Variants of a minibinder against a PilT protein-like target

A tryptophan projects from one helix of this PilT protein-like target from Pseudomonadota, and side chains of a 65-residue minibinder gather around its ring.

Target sequence: MIAQGEAERLHLSVVTVAEIERGLRKLARAGGTARAQALSEWLRELIDLYGDRLLPIDAATARIAGEIEDQAIANGAHPGFADVLIAATARAHALDLLTANIKHFRPLGISCFNPVDGLPD

Starting binder: MKVNIGGYEVEGDEENIRFLEAAEAGGTDPKDTRRVIVEVDTSAENLEATILSLKDTHKKLAALQ

A model of the two together, with the target as the first chain:
């Protein structure tokens, strides 16, 4: 049994899996078939490794995404929907978001930070 | 730049690699009980480093030079 706490703090969204799959298929179309095959195997391993830490988009999360997007649009932003879904996942599970793209996520009204800059207290 | 992640030599943007290393280090600090979700760079130039780093739950350091 894996030790509780150490492995369970870092989560991913299923949206990230979709983005990786899109990236490797684009690589295959551009002629990088062997590299795309390696990436596909690594993605399968990643999915298996994360298990319950790979978070789905259920109906409750989808409703939160609609709320976040509507509020962002009302405030004059035009967020990408993938970012909205990731932000909704963070809110649904009471998680802080680690991202290098602070400017994309801060307008979505969630707690986010870039760990390169140090973690907030 | 070229780095070794999980036994694979891969090319990646230095900024993305530092981000991934920082995210893993924060996630393994026993004093930090914060639960996080990570949003990552899936662009073509960083895809390999991103996948391999996420797959490897421990930060890997290439041989120091």
């Amino acid at each position: 049994m894996i030790a509780q706490g150490e492995a369970e703090r870092l989560h991913l969204s299923v949206v990230t899996v979709a983005e990786i799959e899109r990236g490797l298929r684009k690589l295959a179309r551009a002629g990088g078939t062997a590299r795309a095959q390696a990436l596909s195997e690594w993605l399968r391993e990643l999915i298996d490794l994360y298990g319950d830490r790979l978070l789905p988009i259920d109906a409750a999360t989808a409703r939160i995404a609609g709320e976040i997007e509507d509020q962002a649009i009302a405030n004059g932003a035009h967020p990408g929907f993938a970012d909205v879904l990731i932000a909704a996942t963070a809110r649904a599970h009471a998680l802080d978001l680690l991202t290098a793209n602070i400017k994309h996520f801060r307008p979505l009204g969630i707690s986010c930070f870039n760990p390169v800059d140090g973690l907030p207290d | 730049m070229k780095v070794n992640i999980g036994g694979y030599e891969v090319e990646g943007d230095e900024e993305n690699i530092r981000f991934l290393e920082a995210a893993e280090a924060g996630g393994t600090d026993p004093k930090d009980t914060r639960r996080v979700i990570v949003e990552v760079d899936t662009s073509a130039e960083n895809l390999e480093a991103t996948i391999l780093s996420l797959k490897d739950t421990h930060k890997k350091l290439a041989a120091l030079q």

That tryptophan, W42, meets the binder's second helix and its Y8. The binder's third strand pairs with the target backbone on both sides, at R9 and H11 and at D96 and L98, while its first helix covers target P115. All structures and effects on binding here are computed, with nothing measured at the bench. Each variant is built on the working design, the best so far, and only edits that improve on it are kept.

1. The predicted affinity with A44E about equals that of the starting design. The alanine, in the second helix, has no steady partner, and glutamate only grazes target K26, apparently too little for the opposite charges to matter.

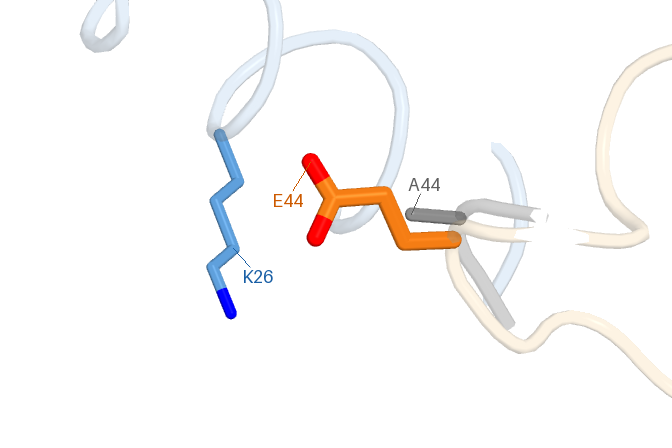
A44E beside target K26, with the old side chain gray, the new one orange and target residues blue. Dashes in these pictures mark polar contacts in a single prediction; the description keeps to bonds found in a majority of the models.

2. A23F likely makes a better binder and is carried forward. Alanine in the first helix scarcely reaches target L10, L98 and P115, whereas phenylalanine rests against both leucines. Covering these nonpolar side chains with a ring plausibly explains the gain, though binder H58 and K59 also pick up contacts with target L49.

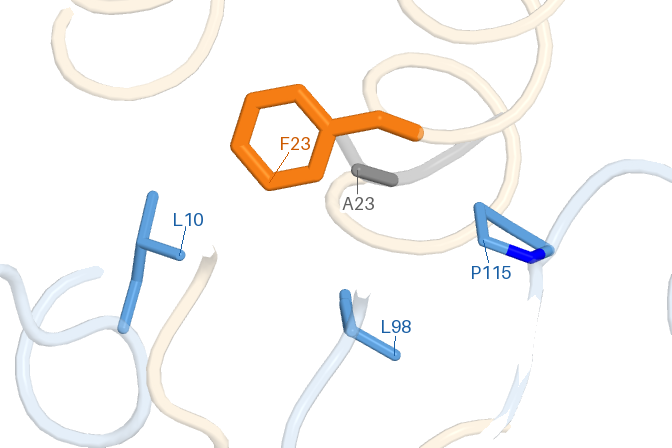
A23F with target L10, L98 and P115.

3. Modelling places L54F below the working design. Leucine in the second helix sits against target L12 and L46, its backbone hydrogen-bonded to Y50. Phenylalanine touches all three but loses that bond, and binder H58 loses its bond to target L49. The ring may be too bulky for the helix to seat as before.

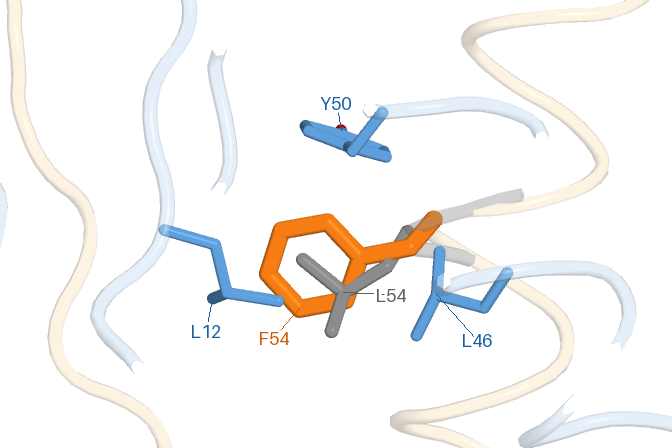
L54F with target L12, L46 and Y50.

4. The affinity expected from R35S/L52I trails that of the working design. In the third strand, serine keeps the backbone pairing with target D96 but gives up arginine's contact with L95 and its hydrogen bond to the H93 backbone. In the second helix, isoleucine meets target W42 as leucine does. The visible losses are at position 35, but either edit could be responsible.

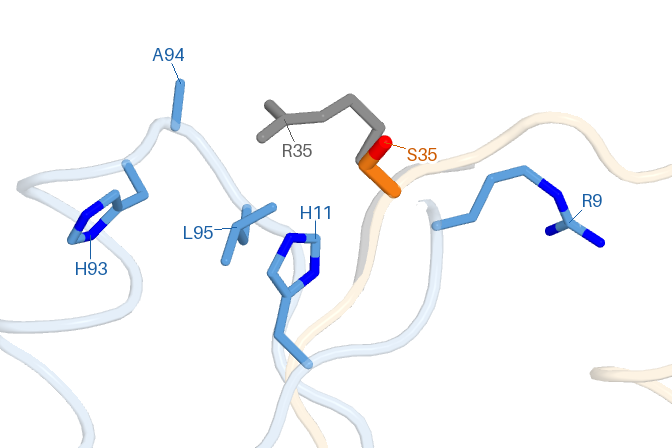
R35S with target R9, H11, H93, A94 and L95.

5. With F19M, the binder is predicted to be on par with the working design. Methionine preserves this first-helix position's contacts with target L98, T99, A100 and P115, and adds N114. A flexible nonpolar chain seems an adequate substitute for the ring.

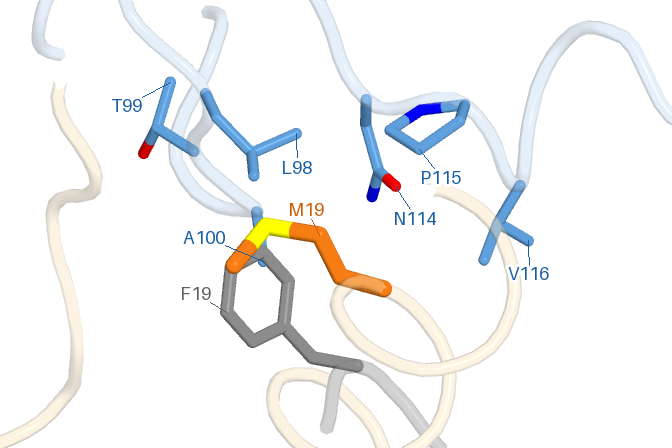
F19M with target L98, T99, A100, N114 and P115.

6. G26V/A44E ranks above the working design in predicted binding, and both edits are kept. Valine in the first helix retains glycine's backbone hydrogen bond to target R9 and reaches L119, while glutamate now lies against target K26. Binder D32 also gains a salt bridge to target R9. Since A44E alone is neutral in variant 1, valine's added nonpolar contact is the likelier cause, although G26V is never tried alone.

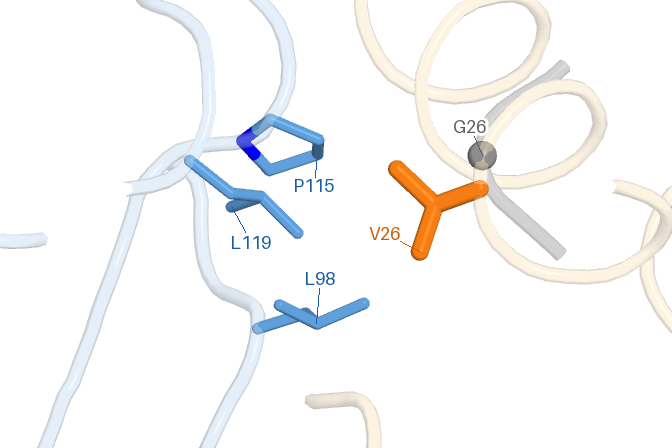
G26V with target L98, P115 and L119.

7. The computed affinity with R35P roughly matches that of the working design. Proline stays against target L95 but loses the hydrogen bond to H93 and, having no amide hydrogen, the pairing with D96. Those bonds look dispensable, which suggests that variant 4 suffers from losing the L95 contact or from L52I.

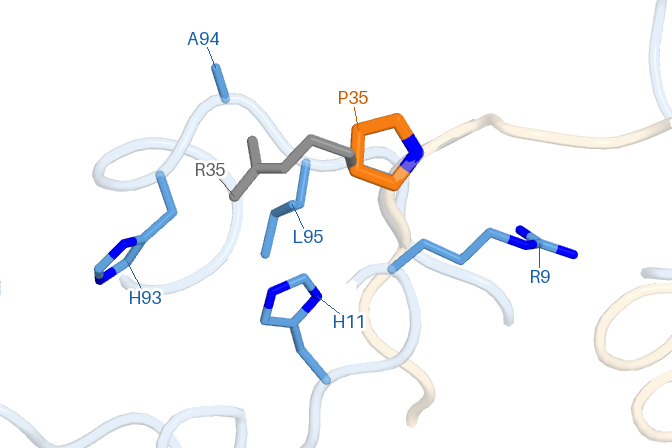
R35P with target R9, H11, H93, A94 and L95.

8. E39R is expected to bind about as well as the working design. This third-strand glutamate hydrogen-bonds to target T99 and N101 but sits near the like charge of D83. Arginine exchanges those bonds for salt bridges to target E19 and D83, while binder V38, L47 and I51 each lose some packing. The gains and losses may cancel.

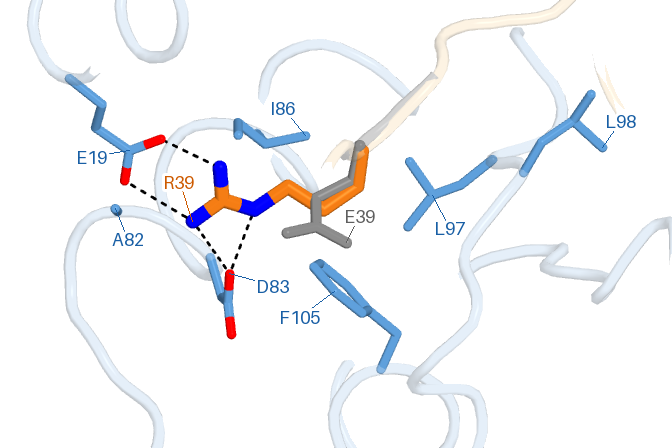
E39R with target E19, D83, I86, L98 and F105.

9. The prediction puts E39V level with the working design. Valine keeps the backbone pairing with target L98 and the contacts with I86 and F105, and adds L97. Removing the charge near target D83 perhaps only repays the loss of glutamate's side-chain hydrogen bonds.

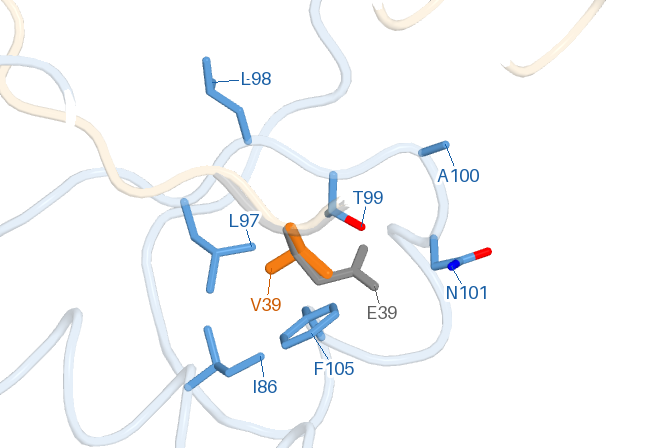
E39V with target I86, L97, L98 and F105.

10. The modelled affinity with E39S is about that of the working design. Serine lets go of target I86, T99 and N101, yet still touches F105 and pairs with L98. With such different residues tolerated, the backbone probably matters more here than the side chain.

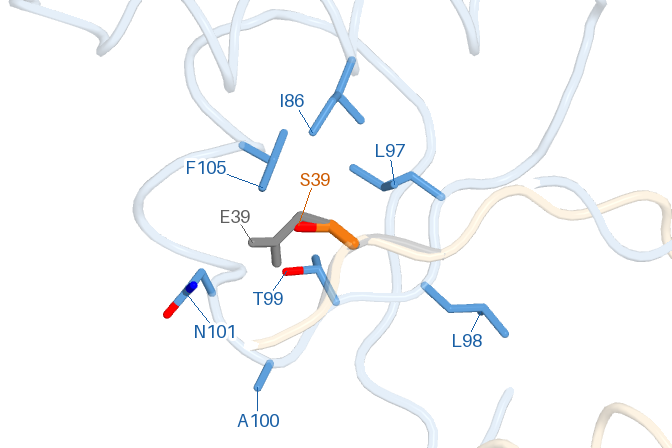
E39S with target I86, L98, T99, N101 and F105.

11. F19I leaves predicted binding on par with the working design. Isoleucine holds target T99, A100 and P115 but no longer reaches L98. Binder F23 and V36 also cover that leucine, which may be why the loss is tolerated.

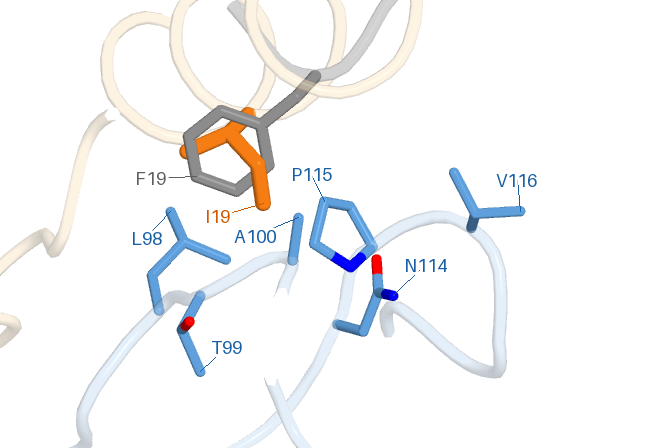
F19I with target L98, T99, A100 and P115.

12. Modelling places G27M above the working design, and the edit is carried forward. Glycine in the first helix offers only a backbone hydrogen bond to target R9. Methionine keeps it and lays its side chain along R9 and L10. The benefit probably comes from burying more nonpolar surface, and replacing glycine may also steady the helix.

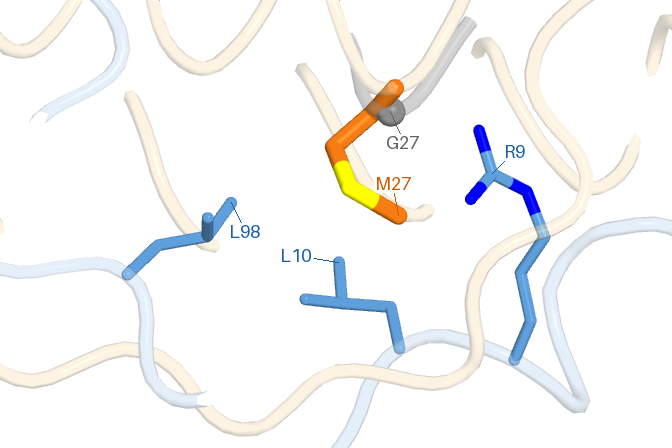
G27M with target R9, L10 and L98.

13. The affinity predicted for K55R about equals that of the working design. Lysine in the second helix leans on target W42 and L46 and forms a salt bridge with E45. Arginine retains only the bridge, so lysine's packing seems to contribute little.

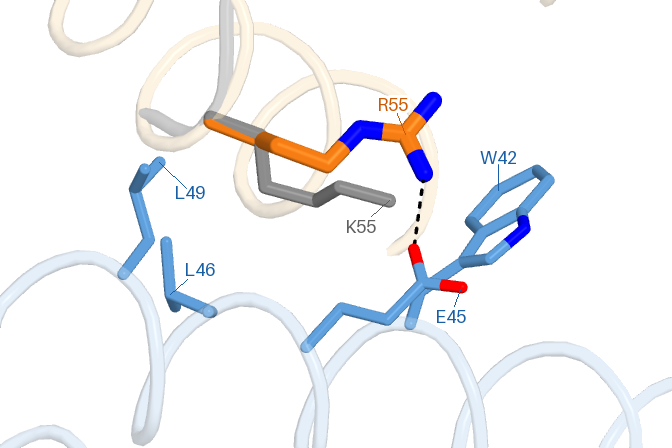
K55R with target W42, E45, L46 and L49.

14. Y8E/R34M is expected to bind much like the working design. In the second strand, glutamate only brushes target W42, where tyrosine rests against it. In the loop before the third strand, methionine loses arginine's salt bridge to target D96 and hydrogen bond to P120, but lies against D96, F113 and L119. The edits could each be neutral or could offset one another.

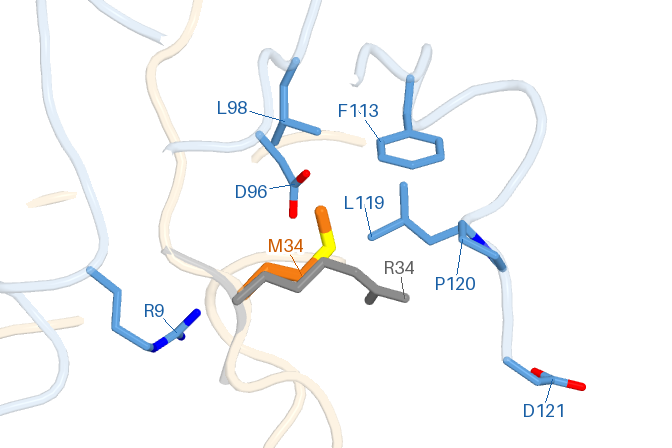
R34M with target R9, D96, F113, L119 and P120.

15. E39V, now in a binder carrying M27, comes out level with the working design in predicted affinity. Valine again trades hydrogen bonds to target T99 and N101 for nonpolar contact, here gaining I86 and L97, with the backbone pairing intact.

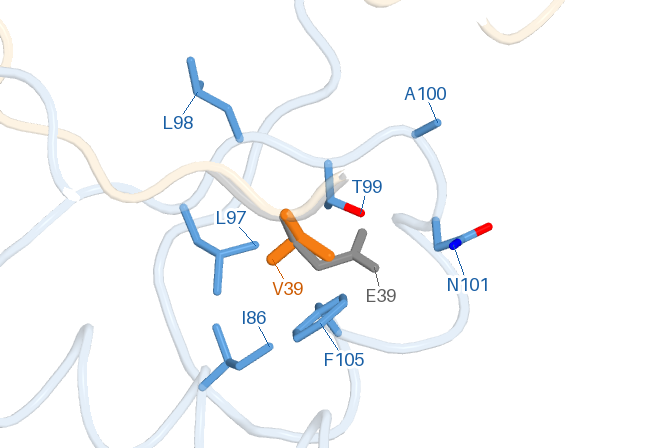
E39V with target I86, L97, T99, N101 and F105.

16. The computed affinity with L54I is close to that of the working design. Isoleucine reproduces leucine's contacts with target L12 and L46 and its backbone bond to Y50. Set beside L54F, this suggests that the site accepts a change in branching more readily than extra bulk.

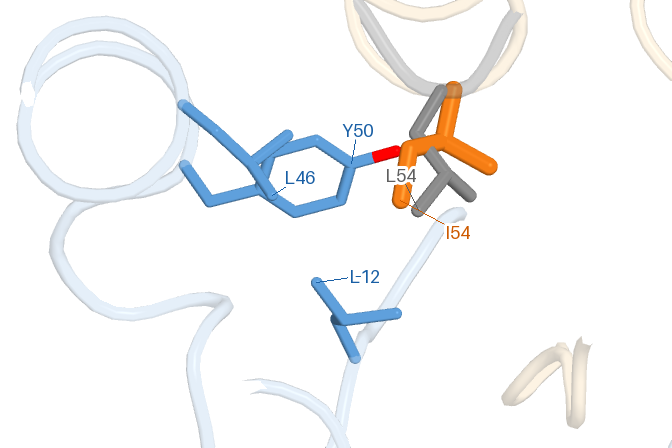
L54I with target L12, L46 and Y50.

17. With L61Y, predicted binding is on par with the working design. Leucine, late in the second helix, touches target E6, A7 and L10. Tyrosine instead lies against R9 and hydrogen-bonds to its backbone, apparently an even exchange.

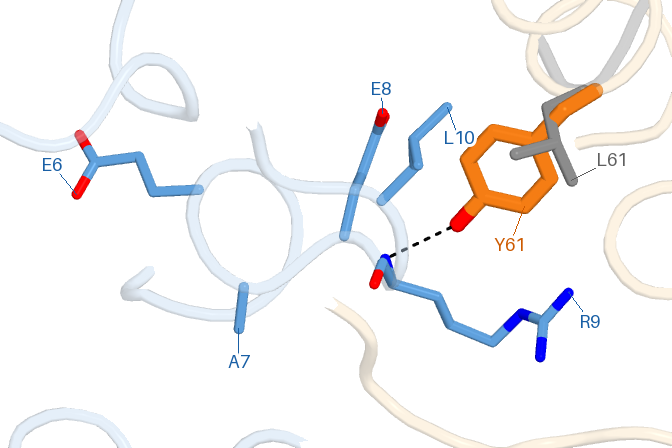
L61Y with target E6, A7, E8, R9 and L10.

The best design overall carries A23F/G26V/G27M/A44E. It is predicted to bind far better than the start, and its interface is modelled with confidence.

Final binder: MKVNIGGYEVEGDEENIRFLEAFEAVMTDPKDTRRVIVEVDTSEENLEATILSLKDTHKKLAALQ

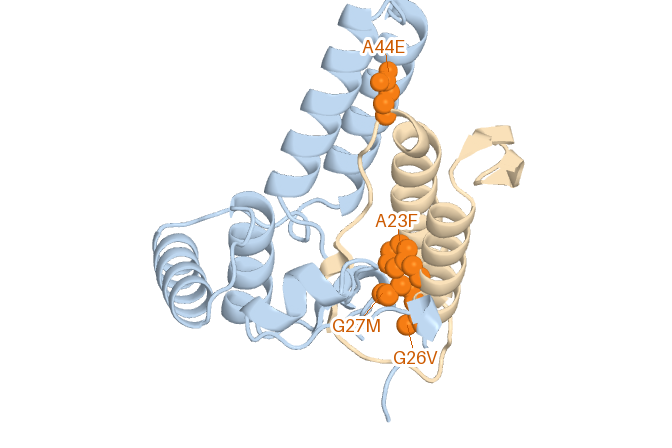
The final complex, with the target pale blue, the binder pale orange and side chains that differ from the start as orange spheres.

The predictions favor a binder that pairs a strand with the target backbone and flanks it with nonpolar helical faces. Binder V36, I37 and V38 form the center of that strand. In the second helix, L47 and I51 cover target I20 and L39, I51 and L52 meet W42, and E48 forms a salt bridge with target R35. These roles are read from the structures, since none of these positions is varied alone.

The gains point to the first helix, where the predictions prefer substantial hydrophobic side chains to alanine or glycine: an aromatic ring at 23 against target L10 and L98, methionine at 27 along R9 and L10, and probably valine at 26 against L119. Binder position 19 accepts phenylalanine, methionine or isoleucine, position 55 takes lysine or arginine opposite target E45, and position 39 tolerates either charge or none. Position 54 is best kept aliphatic and leucine-sized. The changes to avoid, on these predictions, are phenylalanine there and the combination R35S/L52I.